# Reading a nanobody interface with a cupin protein

The target is a cupin type-2 domain-containing protein, possibly just one domain of it: MAGYHGAIENLTLTNTNFRQVLFTGKHSQLVLMNLKPRQEIGMEVHDNVDQFFRFEKGTGKVVIDKTEYQVVDGDAVVVPAGSIHNIVNTSESEDLKLYTVYSPPNHPDRTVHKTKEEADKAEREEHRH

The starting design is a 124-residue nanobody, numbered sequentially rather than by an antibody scheme: QVQLVESGGGLVQAGDSLRLACAASGITQPIPLMGWFRQAPGKEREYIARIFFSSGNTYYADSVKGRYTISRDNAKNTAYLQMNSLKPEDTANYYCAAYIPRPGGGPGIVDEYWGQGTQVTVSS

A model of the two together, with the target as the first chain:
Amino acid sequence: MAGYHGAIENLTLTNTNFRQVLFTGKHSQLVLMNLKPRQEIGMEVHDNVDQFFRFEKGTGKVVIDKTEYQVVDGDAVVVPAGSIHNIVNTSESEDLKLYTVYSPPNHPDRTVHKTKEEADKAEREEHRH
Amino acid sequence: QVQLVESGGGLVQAGDSLRLACAASGITQPIPLMGWFRQAPGKEREYIARIFFSSGNTYYADSVKGRYTISRDNAKNTAYLQMNSLKPEDTANYYCAAYIPRPGGGPGIVDEYWGQGTQVTVSS
Repeated sequence: MAGYHGAIENLTLTNTNFRQVLFTGKHSQLVLMNLKPRQEIGMEVHDNVDQFFRFEKGTGKVVIDKTEYQVVDGDAVVVPAGSIHNIVNTSESEDLKLYTVYSPPNHPDRTVHKTKEEADKAEREEHRH
Repeated sequence: QVQLVESGGGLVQAGDSLRLACAASGITQPIPLMGWFRQAPGKEREYIARIFFSSGNTYYADSVKGRYTISRDNAKNTAYLQMNSLKPEDTANYYCAAYIPRPGGGPGIVDEYWGQGTQVTVSS
């Protein structure tokens, strides 16, 4: 099985989808994200999944277990499994461009959610399993 | 309505053990996660431990690793915190938290619920 190669910085900077899965391996999953002004992912926690974030452009806040981190271009954050977390775009006017790696995979392969609303709807349907 | 009630706090001597319990009521859906925090006077609330109810997986803050054990009883919607080798610096108000999916909100999103707290005082 071939791996993945891509211009991740450029793909992240030009992505306008709330969530887009780029590659799903057995033990990791590469995903682009974009948050509109003041948008946030929402308070979440993953059992047995670590999540790496890399911020390519914008200003934001990452909350991990009540600790707040300000993030800017080039920052990285790792959220370990079991940690309560949220990612917030703190700009009133600019998108927050990021990519993330789930370890292990967390979303269906080839998932594309154009908006947060679309992502929220899709997750409700998955949860009903 | 969701209510969390902590119990098991009290005054003990250094080296003693205590077991805290947190019972959740008013629950209309399975609780995915419960945890414990503490707050000493004049300090911010500190994360201690949490447990996933389905898997039983546990997670601990470094400050208490090795001395505290979290467990749960799924049938009773109850989390327990076993605290061993207690020290005066463990003196705090201990709060239970539960993380429950938000009804009518975005999926995957949890709301955080808190108990009233139970005081643990460790004298030398």

The binder's CDR2 sits against target loops around Asp47, Asp65 and Gly82. Its CDR3 runs along target Gly42 and Met43, forms a salt bridge with Lys66, and reaches a helical stretch at Asp120, Glu123 and Arg124. Every structure and binding effect here is a computer prediction, not a measurement. Each variant modifies the running best, initially this design, and is compared with it.

## 1. Tyr99Gly

This CDR3 substitution ranks far worse. The binder's Tyr99 rests against target Ile84, and the glycine variant has no reliable placement. Removing the ring probably leaves a gap beside that hydrophobic side chain and loosens the loop.

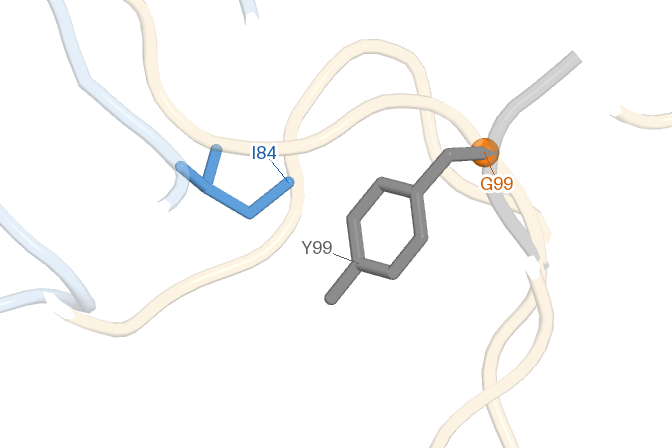
Tyr99Gly overlaid on the earlier pose near Ile84, with the old side chain gray, the new residue orange and target residues blue. Each close-up shows one of several predicted models, with close polar atoms joined by dashes; a bond that most other predictions lack is treated as absent in the text.

## 2. Phe52Tyr

Adding a hydroxyl in CDR2 ranks far worse. Phe52 nestles among target Val45, His46, Asp47 and Gly82, but with tyrosine the binding mode becomes uncertain. The site may have neither room nor a partner for the extra polar group.

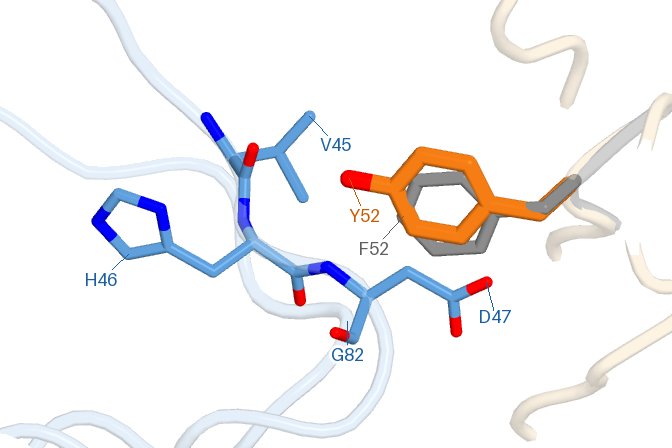
Phe52Tyr overlaid on the earlier pose, with Val45, His46, Asp47 and Gly82.

## 3. Glu112Asp

The shorter acid ranks far worse. CDR3's Glu112 forms the salt bridge with target Lys66, and the variant cannot be placed with confidence. Aspartate keeps the charge, so reach or geometry is the likely problem.

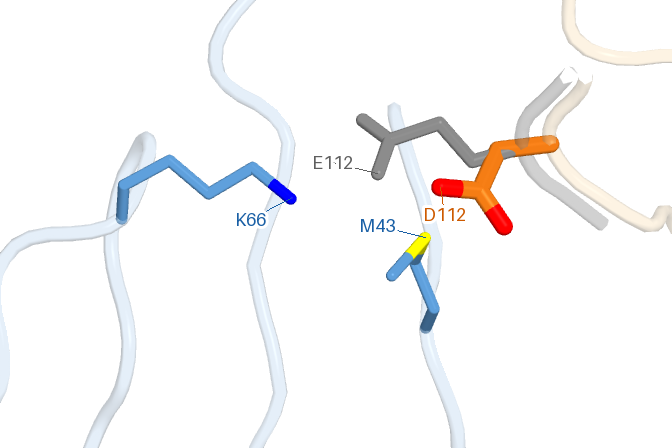
Glu112Asp overlaid on the earlier pose, with Met43 and Lys66.

## 4. Arg50Gln

Glutamine at this CDR2 position ranks worse. Arg50 pairs with target Asp65, hydrogen-bonds to the Gly82 backbone and touches Ile84, whereas Gln50 keeps only the Gly82 bond. The binder's Leu33 picks up Ile84, but its Tyr59 loses contact with target Asp47, Asn48 and Ala81. Failing to engage Asp65 plausibly contributes.

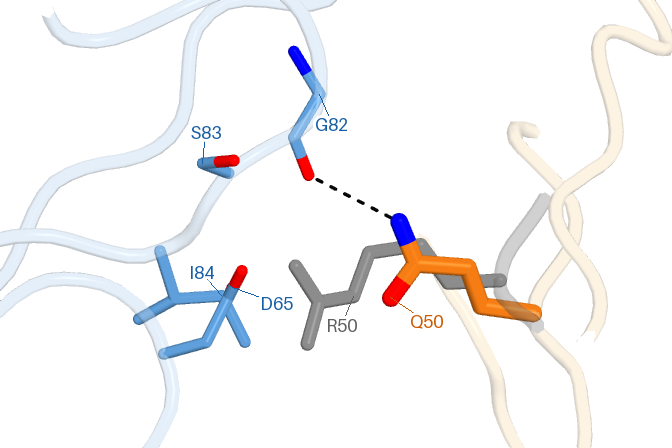
Arg50Gln with Asp65, Gly82, Ser83 and Ile84.

## 5. Arg50Phe

Phenylalanine also ranks worse, and no dependable pose emerges. Its ring could suit target Ile84, but it cannot replace arginine's polar contacts with Asp65 and Gly82, which may explain the drop.

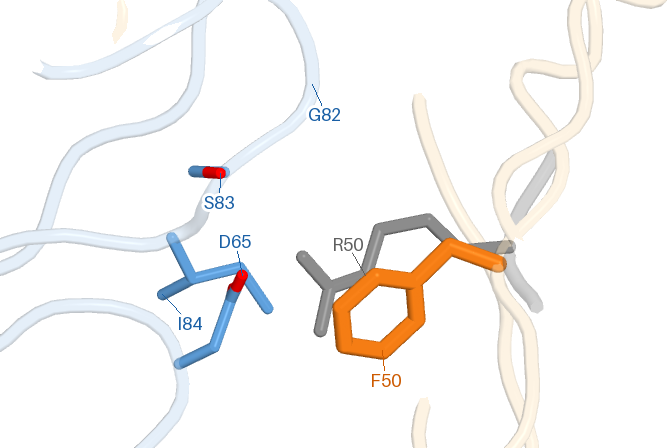
Arg50Phe with Asp65, Gly82, Ser83 and Ile84.

## 6. Asn57Leu

The variant ranks far worse. Asn57 in CDR2 hydrogen-bonds to target Asp47 and Asn48, while leucine leaves the docking unresolved. The two are similar in size, so the likely fault is putting hydrocarbon against a polar patch.

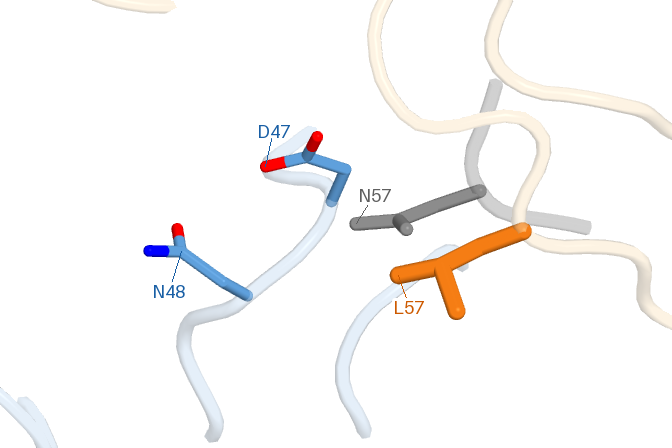
Asn57Leu with Asp47 and Asn48.

## 7. Arg50Trp/Ile109Val

Together these rank far worse, without a trustworthy pose. Tryptophan replaces the partner of target Asp65 with a bulky, rigid ring system, and valine shortens the CDR3 side chain lying against target Gly42. Either could be responsible.

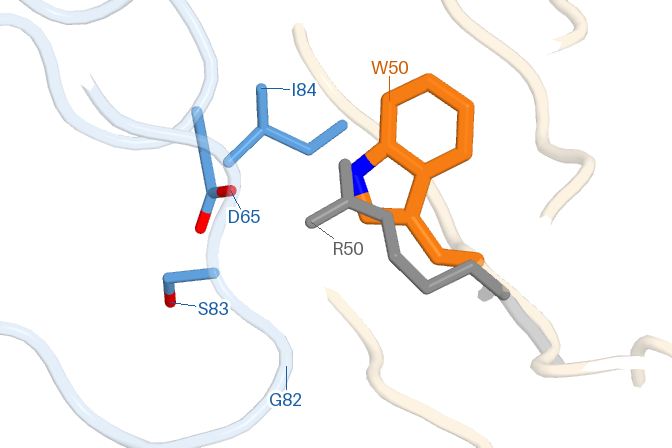
Arg50Trp with Asp65, Gly82, Ser83 and Ile84.

## 8. Leu33Ile/Tyr59Leu

This pair ranks far worse and has no settled orientation. Leu33 in CDR1 touches target Val45. Tyr59 in CDR2 hydrogen-bonds to target Asp47 and the Asn48 backbone while covering Ala81 and Gly82. Leucine's side chain cannot make those bonds, though the altered branching at position 33 could also matter.

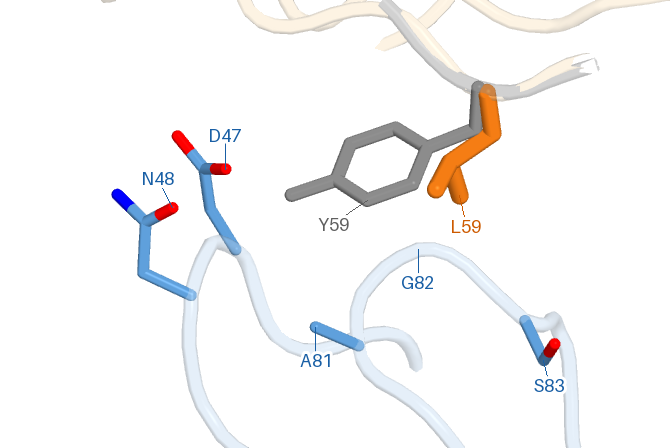
Tyr59Leu overlaid on the earlier pose, with Asp47, Asn48, Ala81 and Gly82.

## 9. Phe52Val/Gly108Asn

The combination ranks far worse, and its placement is doubtful. Valine may underfill the space Phe52 occupies by target Val45 and Gly82. CDR3's Gly108 only grazes target Met43, Glu44 and Glu123, but a side chain there might crowd them. The effects cannot be separated.

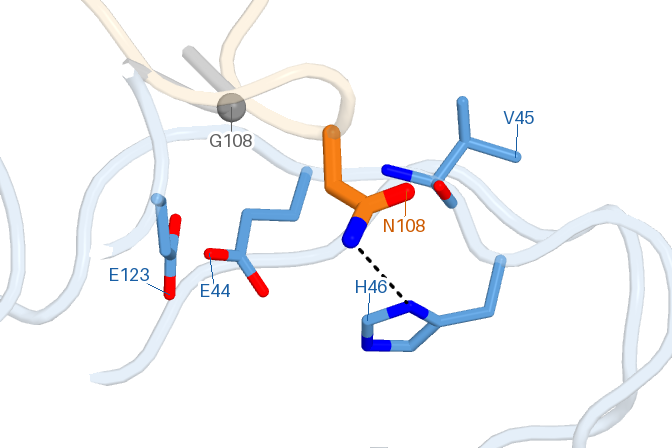
Gly108Asn with Glu44, Val45, His46 and Glu123.

## 10. Tyr99Arg/Val110Arg

Two arginines in CDR3 rank far worse. Tyr99 contacts target Ile84, while Val110 lies against target Met43 and shares a backbone hydrogen bond with it. No convincing pose remains, perhaps because long, charged side chains suit these hydrophobic partners poorly.

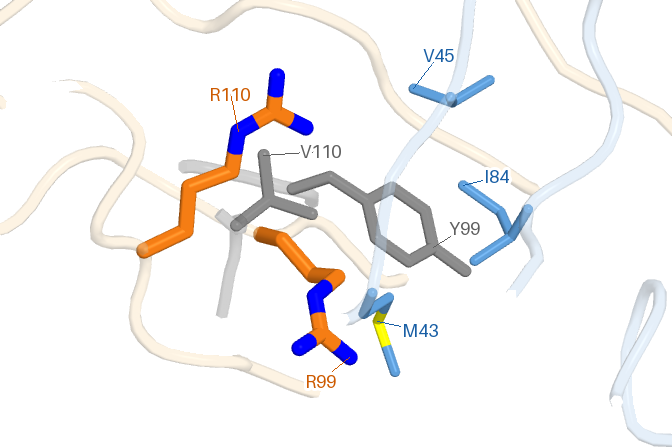
Tyr99Arg/Val110Arg overlaid on the earlier pose, with Met43, Val45 and Ile84.

## 11. Pro107Asn

This substitution ranks better and becomes the running best. Pro107 in CDR3 leans on target Asp120, Glu123 and Arg124. Asn107 instead contacts Glu123 and His127, hydrogen-bonding to the first through its backbone and also to the second. Proline has neither a backbone NH nor a polar side chain, so asparagine appears to suit this polar helical surface better.

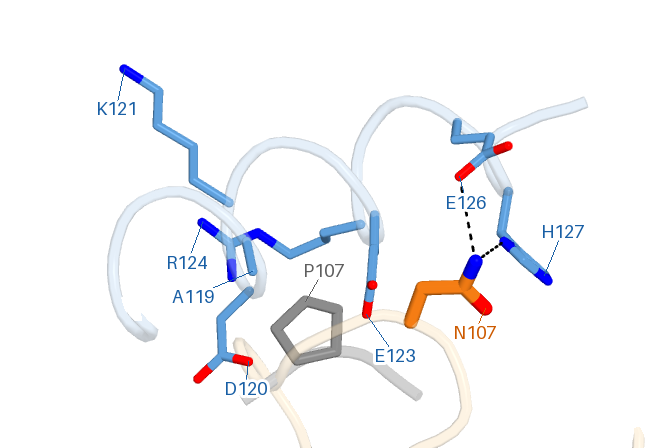
Pro107Asn with Asp120, Glu123, Arg124 and His127.

## 12. Arg50Tyr/Ile109Met

Added to the Asn107 design, these rank far worse. Arg50's salt bridge with target Asp65 is removed, and Ile109, now touching target Gly42 and Glu44, becomes longer and more flexible. Without a credible pose, the contacts cannot show which change, or what interplay, is responsible.

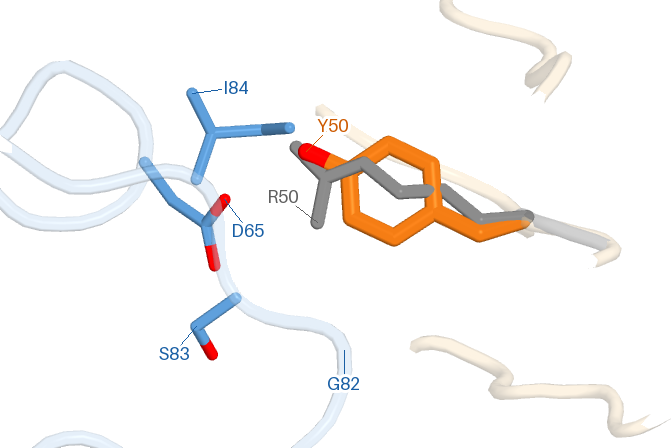
Arg50Tyr overlaid on the earlier pose, with Asp65, Gly82, Ser83 and Ile84.

## 13. Phe52Glu/Tyr99Phe

This variant ranks far worse, with its position on the target undetermined. Glutamate replaces the ring beside target Val45 and Asp47, where like charges could repel. Phe99 retains a ring that could meet target Ile84 and looks milder, but it is not tested alone.

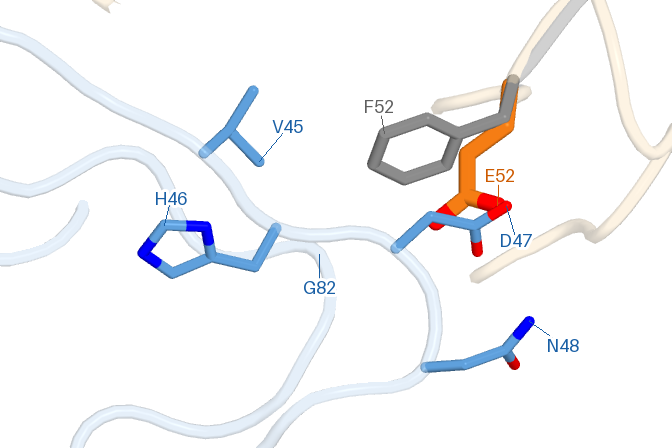
Phe52Glu overlaid on the earlier pose, with Val45, His46, Asp47 and Gly82.

## 14. Pro32Val/Ile109Met

The pair ranks better, and both substitutions join Asn107 in the running best. Pro32 in CDR1 has no consistent target contact, while Val32 just brushes target Val45. Met109 keeps isoleucine's contact with target Glu44 but loses Gly42. Elsewhere, the binder's Gly108 gains a backbone-to-backbone hydrogen bond with Val45, and Arg50 leaves target Ile84. A slight resettling of CDR3 may explain the gain, but neither substitution can take the credit alone.

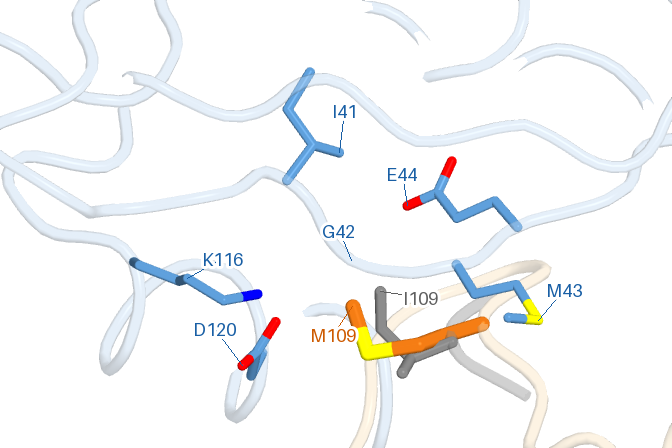
Ile109Met with Gly42, Met43, Glu44 and Asp120.

## 15. Arg50Tyr/Ile100Leu

These rank better and are carried into the running best. Tyr50 trades arginine's salt bridge and Gly82 bond for a hydrogen bond to target Asp65 and close contact with Asp65, Gly82, Ser83 and Ile84. It seems to supply both a polar partner and a broad ring. CDR3 position 100 has no persistent target contact before or after, and the binder's Leu33 loses target Val45.

Variant 12 also carries Tyr50 and Met109 and differs only in lacking Val32 and Leu100. One or both therefore seem to matter, perhaps by shaping the loops, although the contacts do not show how.

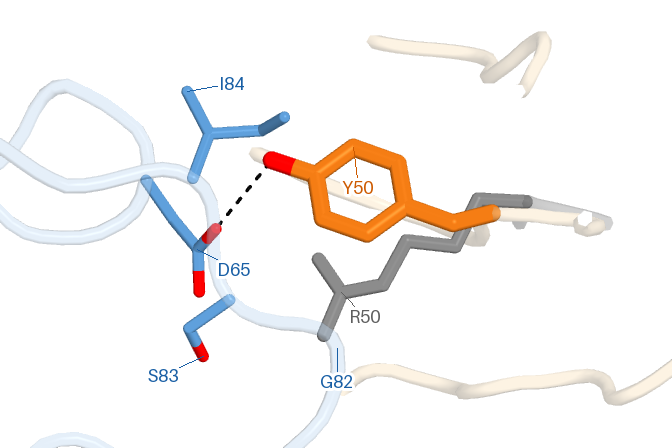
Arg50Tyr with Asp65, Gly82, Ser83 and Ile84.

## 16. Gly104Lys

Lysine ranks about the same, so the running best keeps glycine. Either residue at this CDR3 position hydrogen-bonds to target Arg124 through its backbone, and the added side chain gains no contact.

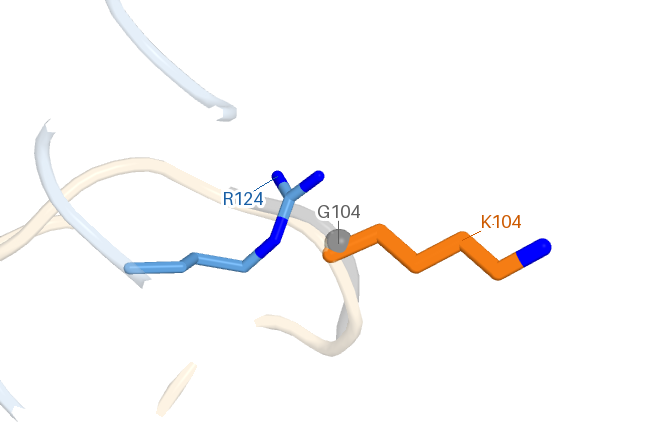
Gly104Lys with Arg124.

## What this target wants

The best design is variant 15, carrying Pro32Val/Arg50Tyr/Ile100Leu/Pro107Asn/Ile109Met. It ranks far better than the start and has a confidently predicted interface: QVQLVESGGGLVQAGDSLRLACAASGITQPIVLMGWFRQAPGKEREYIAYIFFSSGNTYYADSVKGRYTISRDNAKNTAYLQMNSLKPEDTANYYCAAYLPRPGGGNGMVDEYWGQGTQVTVSS

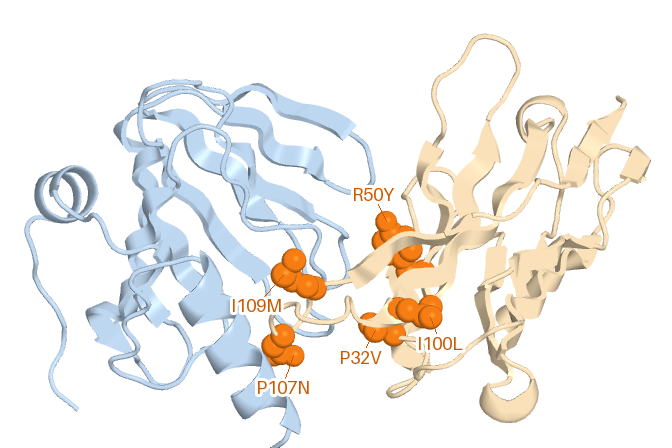
The final complex, with the target pale blue, the binder pale orange and the changed side chains as orange spheres.

In CDR2, the predictions favor phenylalanine at 52, against target Val45 and Gly82, and hydrogen-bonding side chains around target Asp47, supplied by Ser55, Asn57 and Tyr59. Position 50 does best when it engages target Asp65, through arginine or, in the design with Val32 and Leu100, tyrosine.

In CDR3, they favor Tyr99's ring against target Met43 and Ile84, a full-length glutamate at 112 for Lys66, and polar Asn107 facing Glu123 and His127. The backbones of the binder's Gly108 and Val110 pair with target Val45 and Met43, with Met109 resting on Glu44 between them.

The predictions argue against a hydroxyl at 52, glycine at 99, leucine at 57, aspartate at 112, and glutamine or phenylalanine at 50. New charges at the hydrophobic contacts also look unfavorable, though that evidence comes only from paired substitutions.